The target is a domain of NIP7, a eukaryotic protein that helps build the 60S ribosomal subunit. The site combines a stretch of beta strands with neighbouring helices and loops, and an 83-residue minibinder meets it mainly through its first two helices.

Target sequence: MVSPLLLSQYKVWVKPGTEQSFLYGNHVLKSGLGRITENTAQYQGVVVYSMADVPLGFGVTAKSTQDCRKVDPMAIVVFHQADVGEYVRHEETLT

Starting binder: SERMALLRFFRIGLRIFAGESPDRQRAGYLMVVRMTRRLAGRSASEFSEADDAAAVEELMRVDVDALSDDELYAIQERILRPQ

All structures and changes in binding described here come from computation, with nothing measured at the bench. Each candidate mutates the parent sequence, meaning the best binder so far.

What happens with Ile16Val? In the binder's first helix, Ile16 rests against the target's Gly45, Phe58 and Gln81.

Result: The candidate ranks higher and becomes the parent sequence. Valine reaches the same residues with one carbon fewer, while contacts along the second helix shift. The smaller side chain may sit more comfortably against the strands.

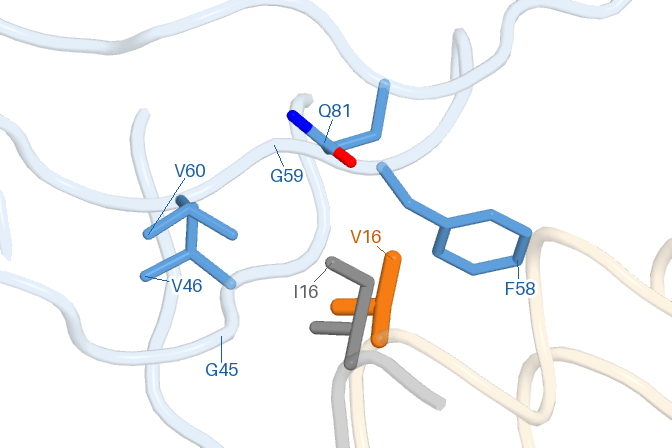
Ile16Val beside the target's Gly45, Phe58 and Gln81, with the old side chain gray, the new one orange and target residues blue. Each close-up shows one of several predicted models, with close polar atoms joined by dashes; the text goes by what most predictions agree on, which may be fewer bonds.

How does Arg34Lys fare? Arg34, in the second helix, only grazes the target's Leu6.

Result: It is a far poorer predicted binder, with no reliable placement on the target. The charge is unchanged, and such a marginal contact does not explain the drop.

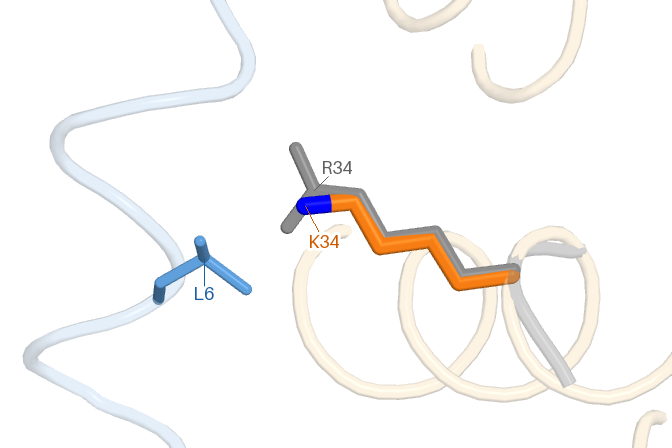
Arg34Lys overlaid on the parent's pose, near the target's Leu6.

What about Glu49His, in the third helix? The glutamate makes glancing contact with the target's Ser3.

Result: This candidate ranks lower. Histidine finds no steady partner, and the binder's Leu30 loses touch with the target's Val2, though the link between the two is unclear.

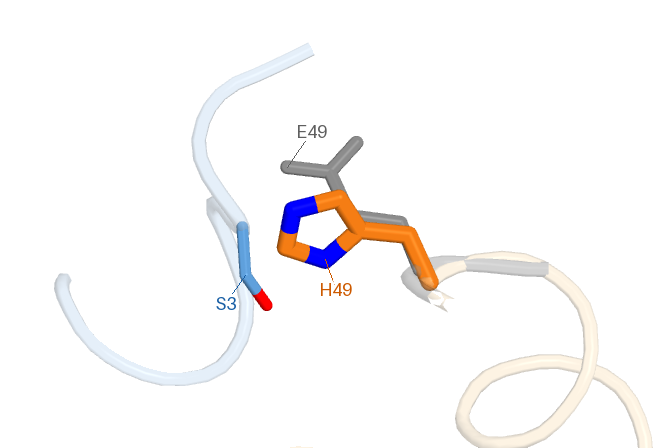
Glu49His near the target's Ser3.

What does Val16Leu do? The valine lies against the target's Gly45, Phe58 and Gln81.

Result: The mutation is expected to reduce affinity sharply. Leucine keeps Gly45 and Phe58 but loses Gln81, and the binder's Glu20 gives up a hydrogen bond to the Gly45 backbone, although some second-helix contacts return. With valine ahead of isoleucine and well ahead of leucine, this spot seems to prefer a compact side chain that branches near the backbone.

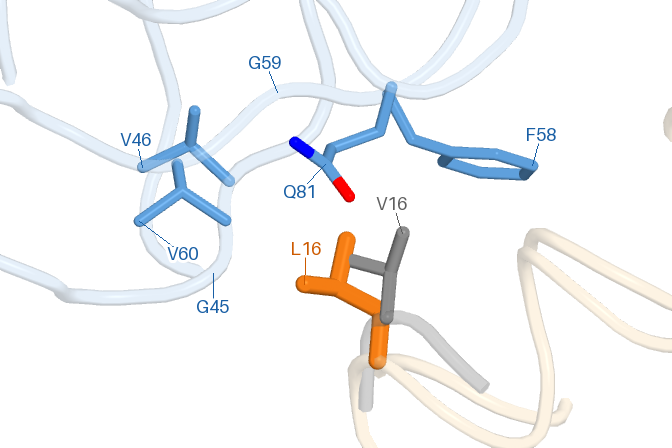
Val16Leu with the target's Gly45, Phe58 and Gln81.

Where does Arg8Gly land? Arg8 reaches from the first helix to form a salt bridge with the target's Glu86.

Result: It ranks far lower, and the modelled complex is uncertain. Glycine cannot form the bridge and tends to loosen helices, so either effect could contribute.

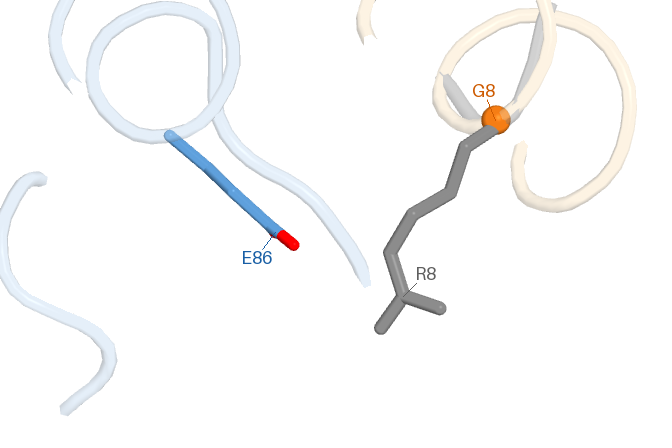
Arg8Gly overlaid on the parent's pose, with the target's Glu86.

What comes of Leu39Trp? This second-helix leucine nestles against the target's Val84 and Tyr87.

Result: The candidate is expected to be a much weaker binder, and no dependable bound structure emerges. Tryptophan's double ring is probably too bulky for the space beside the target helix.

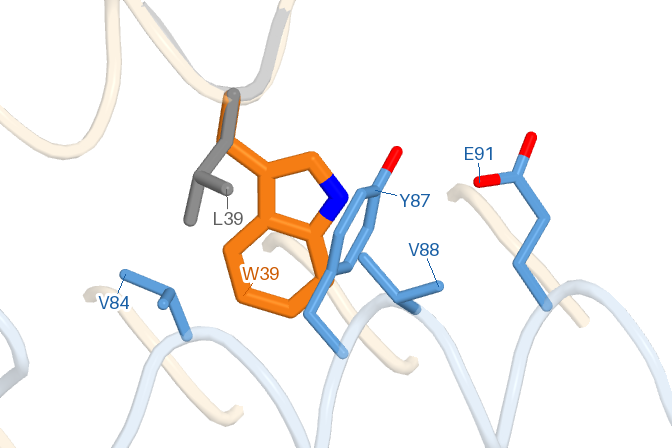
Leu39Trp superimposed on the parent's pose, by the target's Val84, Tyr87 and Val88.

And Gly13Ile? In the first helix, Gly13 just brushes the target's Phe58.

Result: It is far inferior by the score, with no convincing docked arrangement. Having no side chain here may let the helix approach Phe58 closely, where isoleucine would wedge them apart.

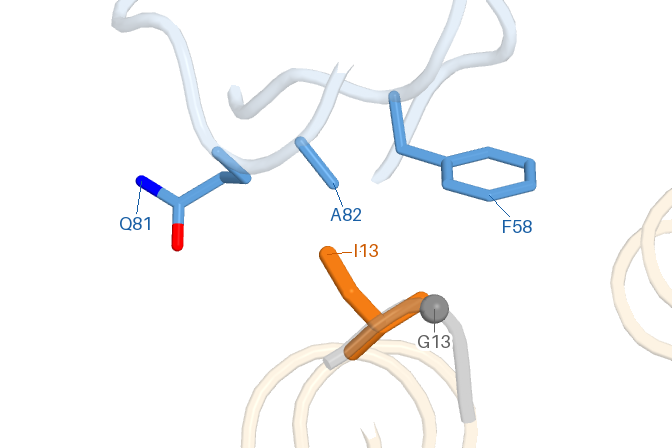
Gly13Ile overlaid on the parent's pose, with the target's Phe58, Gln81 and Ala82.

How does Phe9Met compare? From the first helix, Phe9 contacts the target's Phe58, Ala82, Asp83 and Val84.

Result: Predicted binding is much poorer, and the binder's position is unresolved. Methionine is hydrophobic too, but its flexible chain probably cannot replace a broad, flat ring.

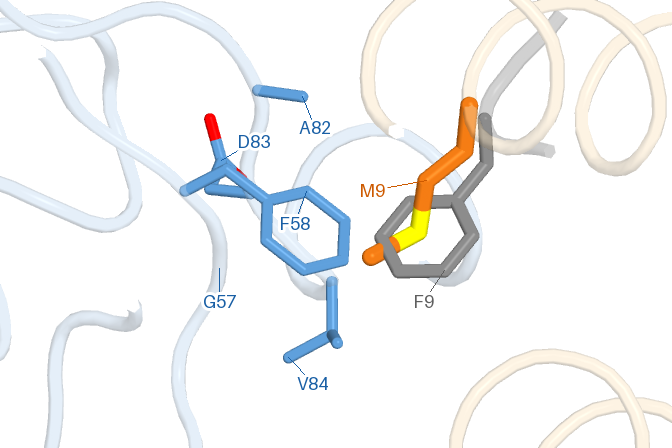
Phe9Met among the target's Phe58, Ala82, Asp83 and Val84.

What follows from Met35Ser? Met35, in the second helix, leans on the target's Pro55 and Phe58.

Result: The candidate ranks much lower and cannot be placed with confidence. A short, polar serine would likely leave this hydrophobic patch uncovered.

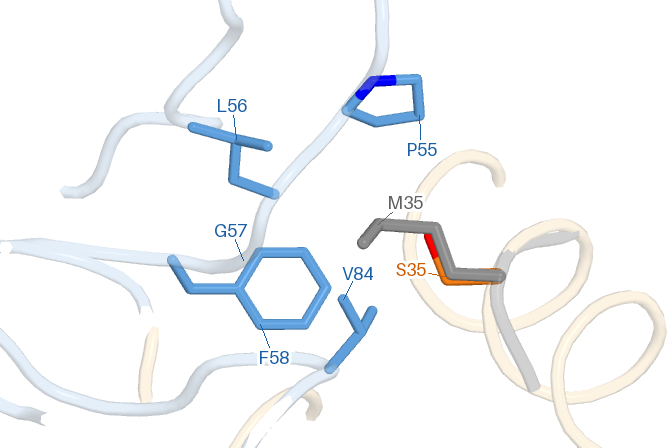
Met35Ser superimposed on the parent's pose, near the target's Pro55 and Phe58.

What is the effect of Phe9Val? It replaces the ring lying between the target's Phe58 and Val84 with a small, branched group.

Result: A large loss of affinity is expected, with no trustworthy model of the complex. Taken with methionine, this suggests that position 9 needs phenylalanine's size and shape as well as its oily character.

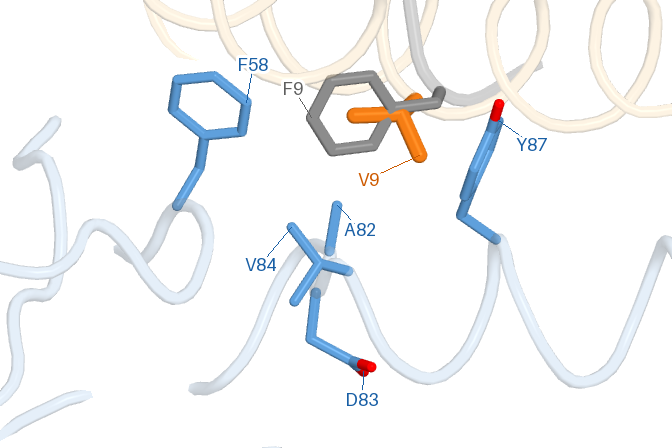
Phe9Val with the target's Phe58, Asp83 and Val84.

How does the design respond to Met31His? This second-helix methionine touches the target's Val47 and Pro55.

Result: It becomes a far poorer predicted binder, lacking a well-defined binding mode. Histidine is more rigid and polar, plausibly a bad match for these nonpolar neighbours.

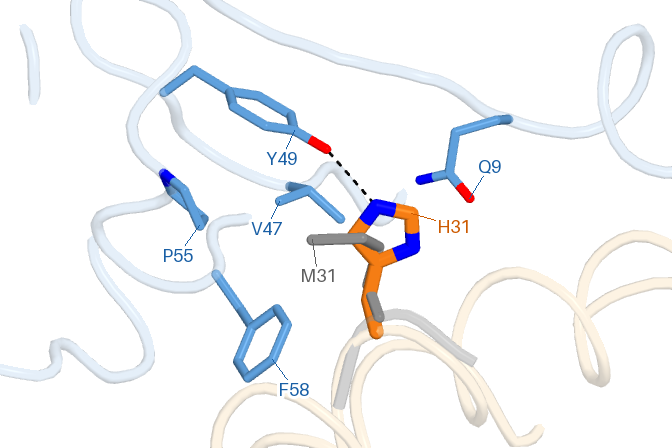
Met31His beside the target's Val47, Tyr49 and Pro55.

What about exchanging rings with Phe17His? Phe17, in the first helix, covers the target's Gly45, Val46 and Phe58.

Result: By the score, the candidate is greatly inferior, and its placement is doubtful. Burying histidine's nitrogens against this largely nonpolar surface may be costly.

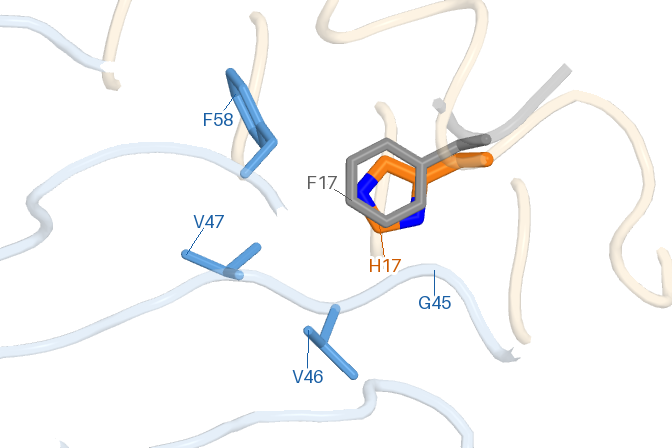
Phe17His with the target's Gly45, Val46 and Phe58.

Where does Arg24Thr rank? Arg24, in the second helix, lies against the target's Ser8 and Tyr10, hydrogen bonding to Tyr10 and the Ser8 backbone.

Result: It ranks far higher and joins Val16 in the parent sequence. Threonine still touches Tyr10 but makes neither hydrogen bond. The binder's Ala27 shifts from the target's Leu5 to Ser8, and its Leu30 from the target's Val2 to Leu5. A shorter side chain may let the helix settle better, outweighing the lost bonds.

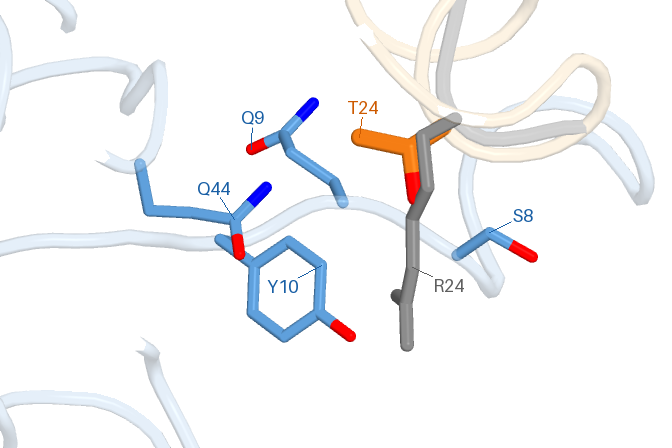
Arg24Thr near the target's Ser8, Gln9 and Tyr10.

What happens when Arg8Glu reverses a charge? The arginine pairs with the target's Glu86.

Result: This is expected to be a much weaker binder. Glu8 has no lasting target contact, and the binder's Ala5 parts from the target's His90. Repulsion may contribute, but the similar outcome with glycine points to the missing salt bridge as a shared cause.

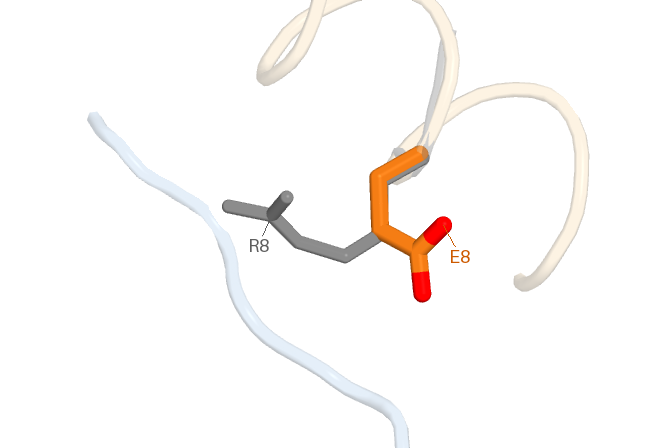
Arg8Glu, with the parent binder overlaid on the candidate's pose.

How does Ile12Lys fare? Ile12, in the first helix, sits against the target's Gln81 and Ala82.

Result: The mutation is expected to enhance affinity and is carried forward. Lysine loses Gln81, keeps Ala82 and adds a salt bridge to the target's Glu86, while the binder's Glu2 gains a hydrogen bond to the target's Tyr87. Lysine probably suits this spot because its hydrocarbon stem can pack while its tip reaches the acid.

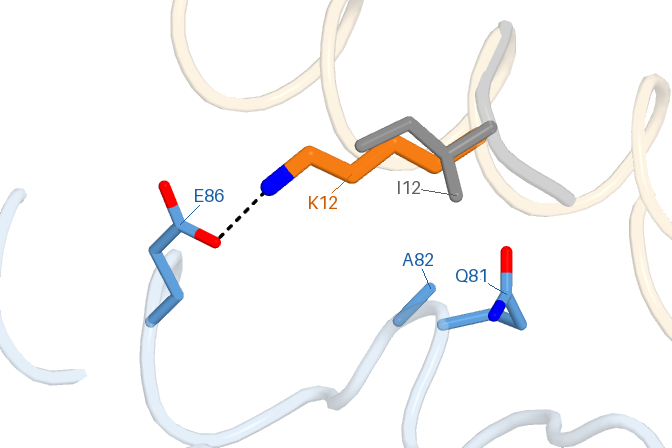
Ile12Lys with the target's Gln81, Ala82 and Glu86.

What does Phe17Thr do? The parent's ring spans the target's Gly45, Val46 and Phe58.

Result: The candidate ranks far lower, without a credible bound arrangement. Like histidine, threonine is smaller and more polar than phenylalanine, suggesting that this surface needs a large hydrophobic partner.

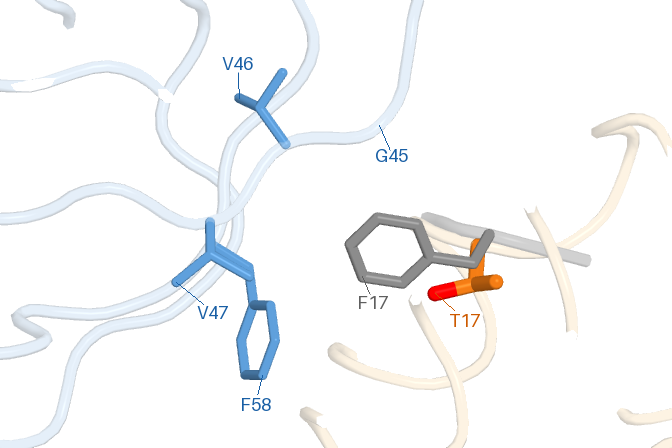
Phe17Thr beside the target's Gly45, Val46 and Phe58.

The best design overall combines Ile12Lys, Ile16Val and Arg24Thr, and is a far better predicted binder than the start.

Final binder: SERMALLRFFRKGLRVFAGESPDTQRAGYLMVVRMTRRLAGRSASEFSEADDAAAVEELMRVDVDALSDDELYAIQERILRPQ

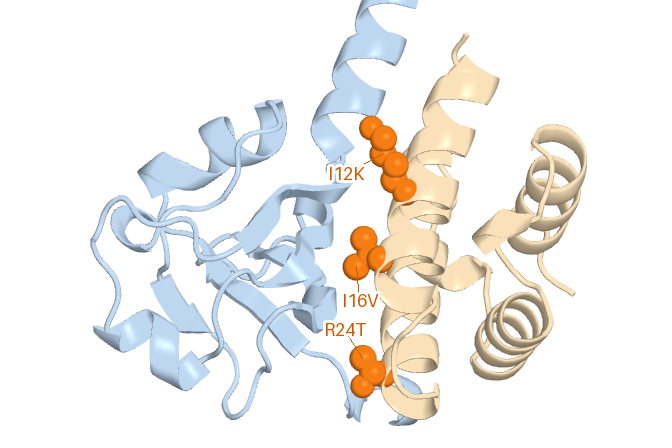
The final complex, with the target pale blue, the binder pale orange and side chains that differ from the start as orange spheres.

For this target, the predictions favor a closely fitted hydrophobic core around its Phe58. The binder supplies aromatic rings at Phe9 and Phe17, flexible nonpolar chains at Met31 and Met35, a compact Val16, and a moderately sized Leu39 against the target's Val84 and Tyr87. At the edges, they favor positive charges at binder positions 8 and 12 facing the target's Glu86, and a small threonine at 24 beside the target's Tyr10.

The changes to avoid in the binder, by the same predictions, are extra bulk at 13, 16 or 39, polar replacements at 17, 31 or 35, and loss of the ring at 9 or the positive charge at 8. Its Arg34 and Glu49 are also preferred over the replacements tried, for reasons the contacts leave open.